# Side-chain swaps in a minibinder against a DUF433 protein

The binder covers a largely helical surface on a DUF433 domain-containing protein from Cyanophyceae. Near the target's C-terminus, exposed leucines lie among lysines and arginines. The site continues along an acidic helix to a patch of mixed charged and nonpolar residues.

Target sequence: MQLVSREHIAIASDVRSGKPCIVGTRMAVEDVAVMNLKLGYSLVEISGKYDLSLASVYAAMAYYFDRRDEIDHRIAEEDELVEVLKQNHPSRLQEKLRQLRNE

Starting minibinder, 69 residues: SIKKRVAAKLKEALKNIYSSEMVNRVSEDELLDAVEIVTDNLFSPRDVVDSPQLMRLLVKFAVPPGDFQ

In silico complex, binder last:
Amino acid sequence: MQLVSREHIAIASDVRSGKPCIVGTRMAVEDVAVMNLKLGYSLVEISGKYDLSLASVYAAMAYYFDRRDEIDHRIAEEDELVEVLKQNHPSRLQEKLRQLRNE
Amino acid sequence: SIKKRVAAKLKEALKNIYSSEMVNRVSEDELLDAVEIVTDNLFSPRDVVDSPQLMRLLVKFAVPPGDFQ
């Protein structure tokens, strides 16, 4: 068996804090996954918007699905940091939205 | 300028959760305040870009949990 594929995803410590990214860019695999799976952008739309090859965008999704548990866990850790930040740093936006909801 | 662009996108994202009428009553300064808190605490300066990660975290920061789902 001969494994064949082009390398589209790279990890460098000085790029996005070591997150896997499309090679030669600062576009993280998780950014592609969030845009496609949570925000509803098609992969073709992502390719066009960020001037990325379609192969690289599909490779990012393949990388994501191969490591979904790990990547989702990191995203959830970021969400927890935001919840701590909300508790420690009340914002004018949060209060404004609360006021407007209660009218 | 990048923070202002991000603030404008945050306003549009909030209209998908709340009504445009309600969100149009939110000022640019209120949006920028949230952008600055999140970026200053959770991002390095070179990662403060108009990205899906930043937008997702901003919406999560601004919106009470009960309003999300």

The structures and binding outcomes here are all predictions, with no affinity measurements behind them. In each round, a script makes one or more swaps in the parent, the best design so far.

## Round 1: methionine 22 to phenylalanine, arginine 25 to histidine, valine 26 to tryptophan

If these swaps are applied, predicted binding goes down. Binder Trp26 rests against target Leu93, Lys96 and Leu97, which valine only grazes. However, binder Phe22 loses target Arg101, and binder His25 gives up the salt bridge to target Glu103. These losses may outweigh the added packing, and the parent stays.

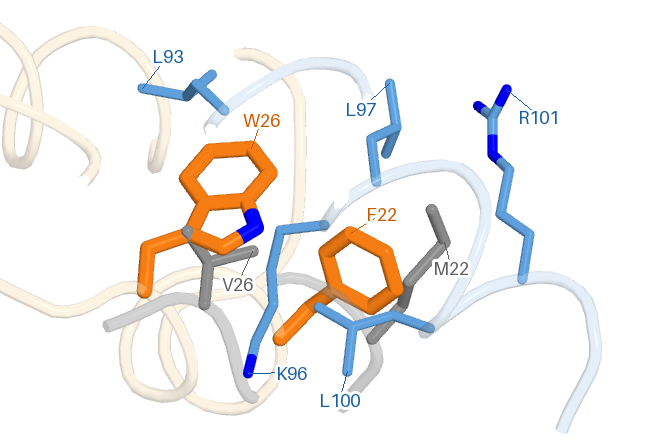
Methionine 22 to phenylalanine and valine 26 to tryptophan, old side chains gray and new orange, with target Leu93, Lys96, Leu97, Leu100 and Arg101 blue. Throughout, dashed lines are the polar contacts of just the one model drawn; the description keeps to bonds found in a majority of the models.

## Round 2: aspartate 47 to tyrosine, proline 52 to tryptophan, alanine 62 to phenylalanine

The expected effect on affinity is severely detrimental, and the variant cannot be placed reliably. In the parent, Asp47 pairs with target Arg26, Pro52 lies against target Asp31 and Met35, and Ala62 touches target Leu93. Aromatic rings may crowd these sites, but no single swap can be blamed.

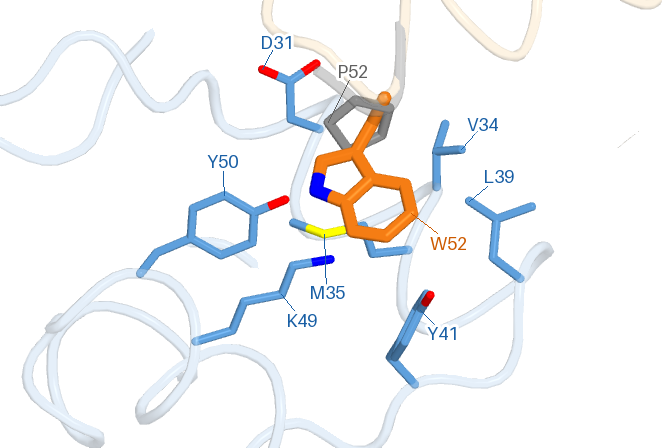
Proline 52 to tryptophan, overlaid on the parent's pose, with target Asp31, Met35 and neighbors.

## Round 3: leucine 31 to aspartate

Placed in the parent, this swap shifts predicted binding sharply for the worse. Binder Leu31, in helix 3, contacts target Leu93, while the aspartate variant has no dependable pose. Burying a charge against that leucine is probably costly, and the binder's own fold could suffer too.

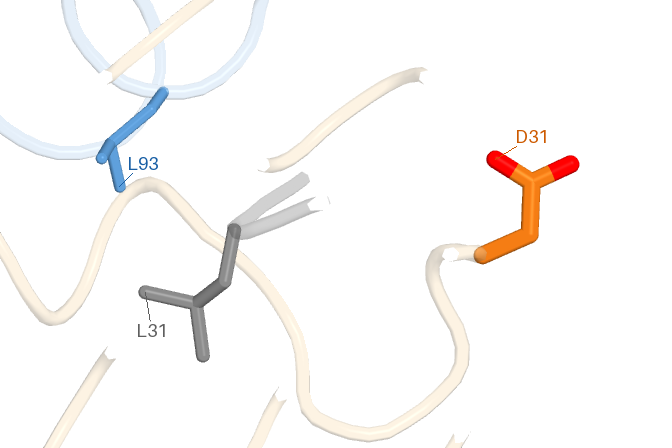
Leucine 31 to aspartate, overlaid on the parent's pose, with target Leu93.

## Round 4: methionine 22 to phenylalanine, asparagine 41 to arginine, arginine 46 to aspartate

The model says these swaps leave the interface about as strong. Binder Arg41 adds a hydrogen bond to target His89, and binder Asp46 removes a like-charge pairing with target Arg26. Binder Phe22 loses target Leu97, so gains and losses may cancel. None is kept.

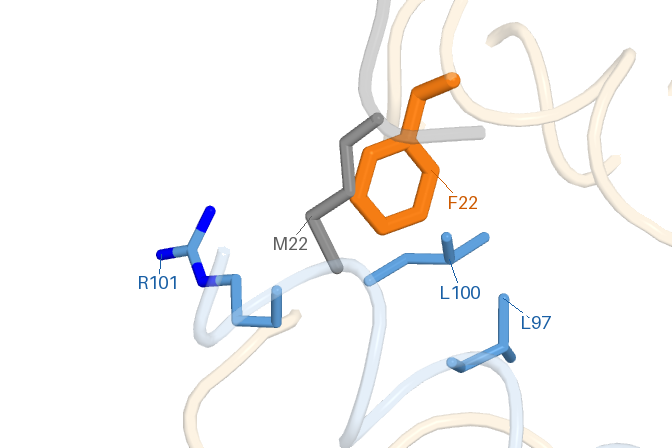
Methionine 22 to phenylalanine, with target Leu97, Leu100 and Arg101.

## Round 5: valine 38 to isoleucine, leucine 42 to phenylalanine, valine 63 to aspartate

Against the parent, computed binding is equivalent. Binder Phe42 adds target Leu81 to the leucine's contacts, while binder residue 38 still only brushes target Leu85. Binder Asp63 retains the hydrogen bond to target Lys86, a backbone interaction that needs no particular side chain.

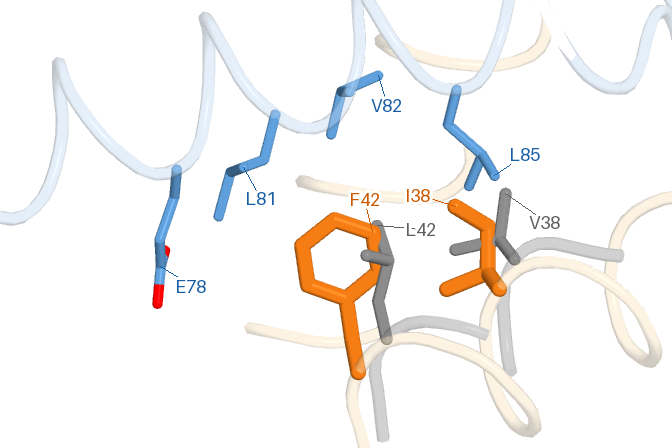
Leucine 42 to phenylalanine and valine 38 to isoleucine, with target Glu78, Leu81, Val82 and Leu85.

## Round 6: glutamate 30 to lysine

If this charge is reversed, binding is expected to stay flat. Both side chains lie along target Arg92 and Lys96, and lysine also reaches target Leu93. Its repulsion with target Arg92 may be offset by that arginine's new salt bridge with binder Asp29.

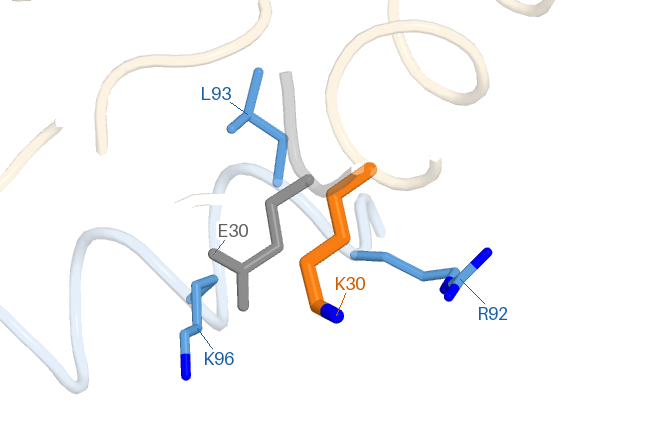
Glutamate 30 to lysine, with target Arg92, Leu93 and Lys96.

## Round 7: aspartate 67 to arginine

No effect on affinity is expected. This binder loop residue trades a salt bridge with target Arg101 for a like-charge contact. The contacts do not explain the tolerance, though an exposed pair near the chain's end may contribute little.

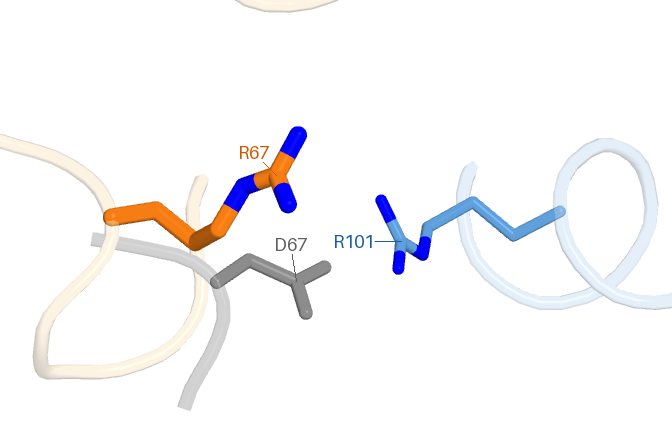
Aspartate 67 to arginine, with target Arg101.

## Round 8: aspartate 33 to threonine

Introduced into the parent, threonine leaves predicted binding where it was. Binder Asp33 hydrogen-bonds to the backbone of target Arg92, which threonine scarcely reaches. New salt bridges, from binder Asp29 and Glu30 to target Arg92 and Lys96 respectively, may compensate.

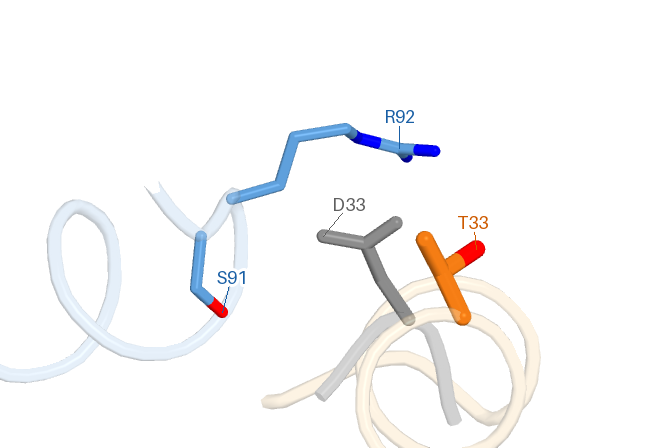
Aspartate 33 to threonine, with target Ser91 and Arg92.

## Round 9: aspartate 29 to glutamate

According to the model, interface strength holds steady. The longer acid forms a salt bridge with target Arg92, while binder Glu30 loses contact with that arginine. This looks like an exchange of partners with little net benefit.

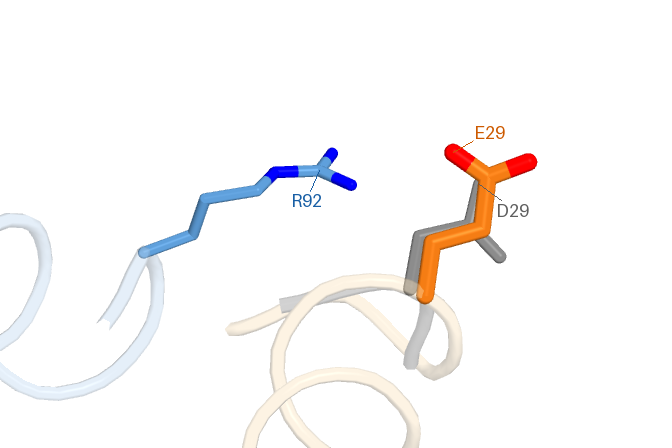
Aspartate 29 to glutamate, with target Arg92.

## Round 10: isoleucine 37 to glutamine, glutamine 53 to threonine, phenylalanine 61 to histidine

Compared with the parent, still the starting design, predicted binding is similar. Binder Gln37 loses target Leu85 and His89, and binder His61 loses target Val82 and Ser91. Binder Thr53 hydrogen-bonds to target Asp31 in place of target Arg16 and Glu78. The original side chains appear replaceable.

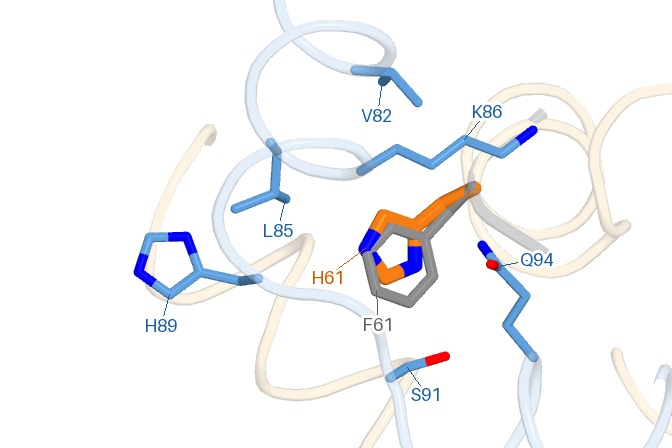
Phenylalanine 61 to histidine, with target Val82, Leu85, Lys86, His89, Ser91 and Gln94.

## Round 11: proline 64 to leucine

If leucine replaces this proline, predicted binding goes up. Binder Pro64, in the C-terminal loop, hardly meets the target, whereas leucine settles against target Leu97, Arg98 and Arg101. Arginine has a nonpolar stem, so the gain plausibly comes from covering a hydrophobic patch formed by these residues. This variant becomes the parent.

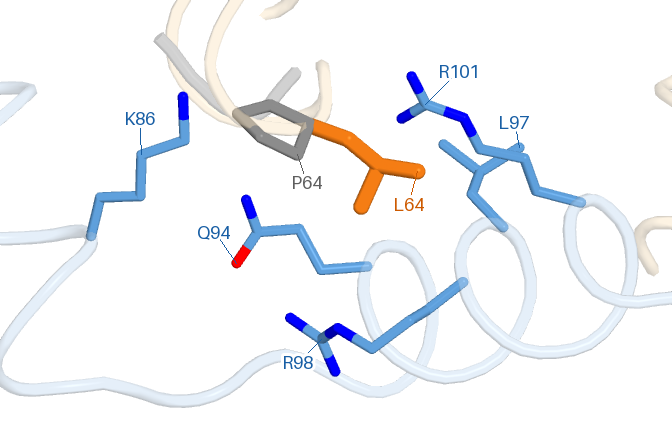
Proline 64 to leucine, with target Lys86, Gln94, Leu97, Arg98 and Arg101.

## Round 12: valine 63 to alanine

The predicted effect on affinity is negligible. Binder residue 63 keeps its backbone hydrogen bonds to target Lys86 and Gln94. As with aspartate earlier, the main chain seems to do the work. The parent retains valine.

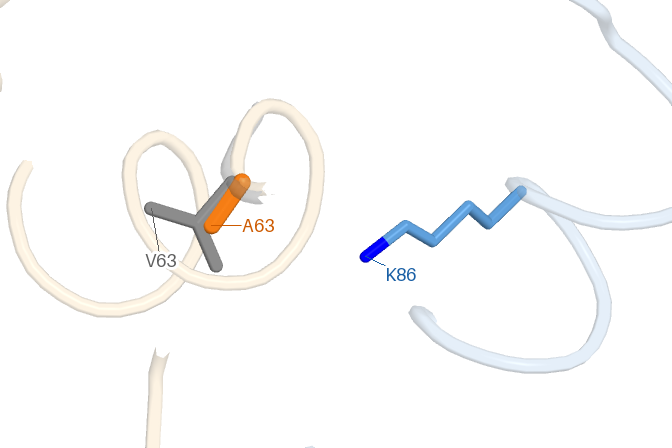
Valine 63 to alanine, with target Lys86.

## Round 13: alanine 62 to glycine

In the parent, this swap causes a large unfavorable shift in computed binding. Contact between binder residue 62 and target Leu93 disappears, the pose moves, and binder Asp33 releases target Arg92. Alanine's methyl group may help seat the binder, and flexible glycine may also loosen the end of helix 5.

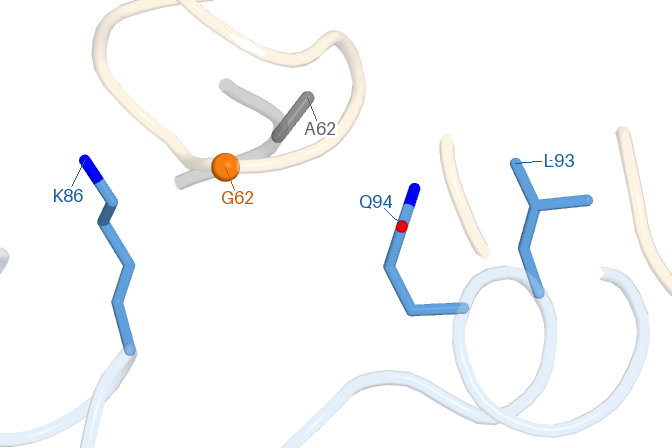
Alanine 62 to glycine, with target Lys86, Leu93 and Gln94.

## Round 14: proline 52 to tyrosine

The model says tyrosine weakens the interface. It keeps target Met35 and reaches target Val34 and Leu39, but leaves target Asp31, which also loses its hydrogen bond with the backbone of binder Gln53. Compact proline probably suits the start of helix 5 better, consistent with the earlier tryptophan variant.

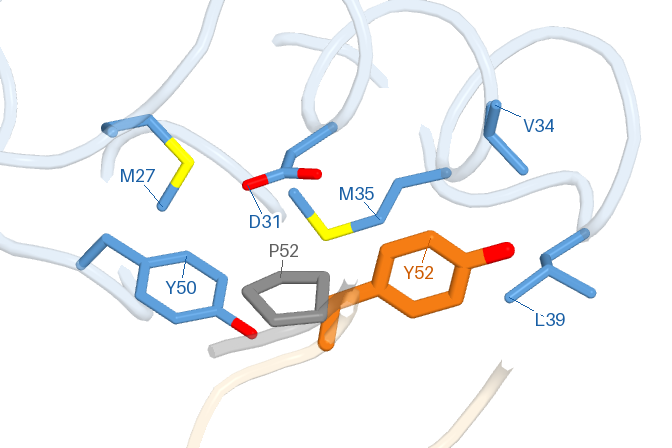
Proline 52 to tyrosine, with target Met27, Asp31, Val34, Met35, Leu39 and Tyr50.

## Round 15: glutamine 53 to histidine, arginine 56 to serine, leucine 64 to proline

Relative to the parent, predicted binding is weaker. Binder His53 contacts target Glu30, Asp31 and Val34 but drops glutamine's hydrogen bonds to target Arg16, Lys19 and Glu78. Binder Ser56 loses salt bridges to target Glu78 and Asp79, and binder Pro64 loses target Arg101. Undoing the leucine swap likely contributes, though the effects cannot be separated.

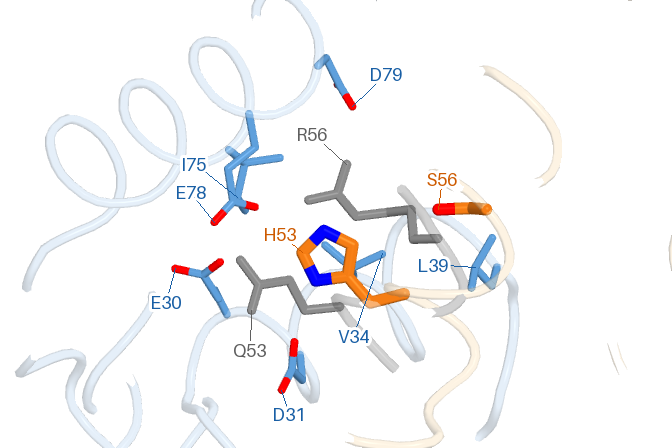
Glutamine 53 to histidine and arginine 56 to serine, with target Glu30, Asp31, Val34, Glu78, Asp79 and neighbors.

## Round 16: glutamate 30 to tyrosine

If tyrosine goes here, modelled binding stays level. Like lysine before it, it keeps target Arg92 and Lys96 and adds target Leu93. Binder Val26 meanwhile loses that leucine, perhaps cancelling any gain.

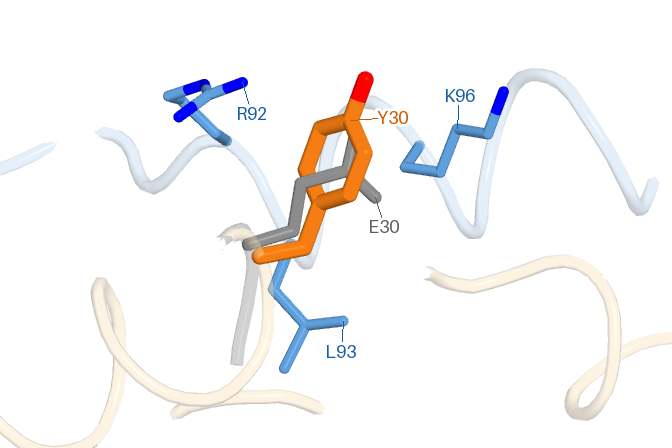
Glutamate 30 to tyrosine, with target Arg92, Leu93 and Lys96.

## Round 17: glutamine 53 to phenylalanine, phenylalanine 61 to alanine, valine 63 to alanine

The predicted effect on affinity is strongly beneficial, and all three swaps are kept. Binder Phe53 trades glutamine's side-chain hydrogen bonds for packing against target Glu30, Val34, Ile75 and Glu78. Binder Ala61 sheds the old ring's contacts but makes a backbone hydrogen bond to target Gln94, while binder Phe43 now meets target Glu78 and Val82. Binder Ala63, neutral alone, keeps its backbone bonds. Burying the new ring is a plausible cause, but removing the old one may also let the binder settle.

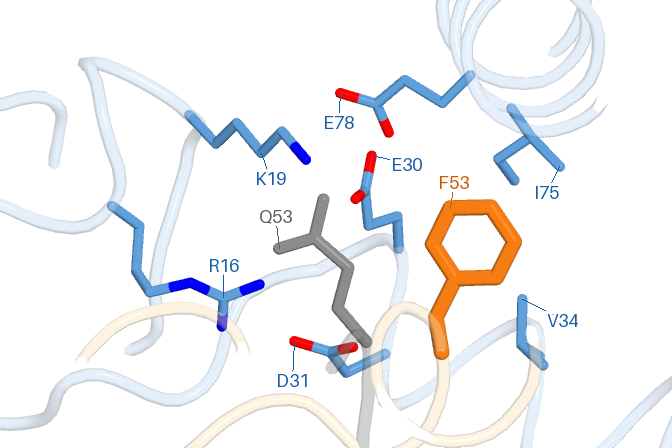
Glutamine 53 to phenylalanine, with target Arg16, Lys19, Glu30, Asp31, Val34, Ile75 and Glu78.

## The resulting design

The best design carries Phe53, Ala61, Ala63 and Leu64. It is predicted to bind far better than the start, with a confidently modelled interface.

Final sequence: SIKKRVAAKLKEALKNIYSSEMVNRVSEDELLDAVEIVTDNLFSPRDVVDSPFLMRLLVKAAALPGDFQ

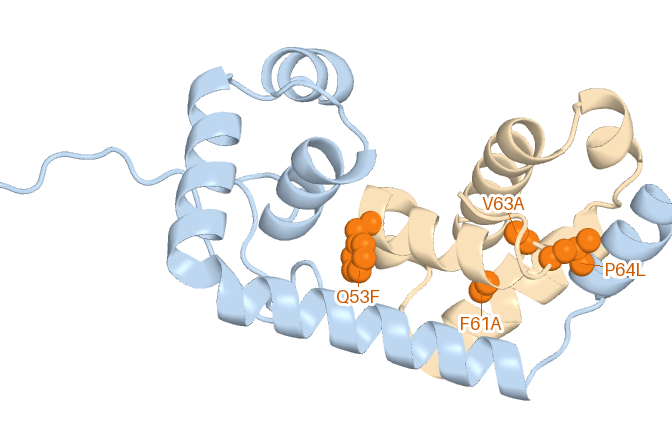
The whole complex, target pale blue and binder pale orange, with side chains that differ from the start as orange spheres.

## What this target wants

The predictions favor nonpolar cover for target Leu93, supplied by binder Leu31 and Ala62, and a leucine at binder position 64 against target Leu97, Arg98 and Arg101. They also favor binder Pro52 beside target Asp31 and Met35, and binder Phe53 against target Val34 and Ile75, although that ring is tested only alongside binder Ala61 and Ala63.

Binder position 63 bonds through its backbone and accepts each side chain tried. Single swaps at the binder's acidic positions 29, 30, 33 and 67 make little predicted difference, even when a salt bridge comes or goes. The changes to avoid in the binder are an acid at 31, glycine at 62, a large aromatic at 52 and a return to proline at 64. Bulk at 47 or 62 is also suspect, but that evidence comes only from a combined swap.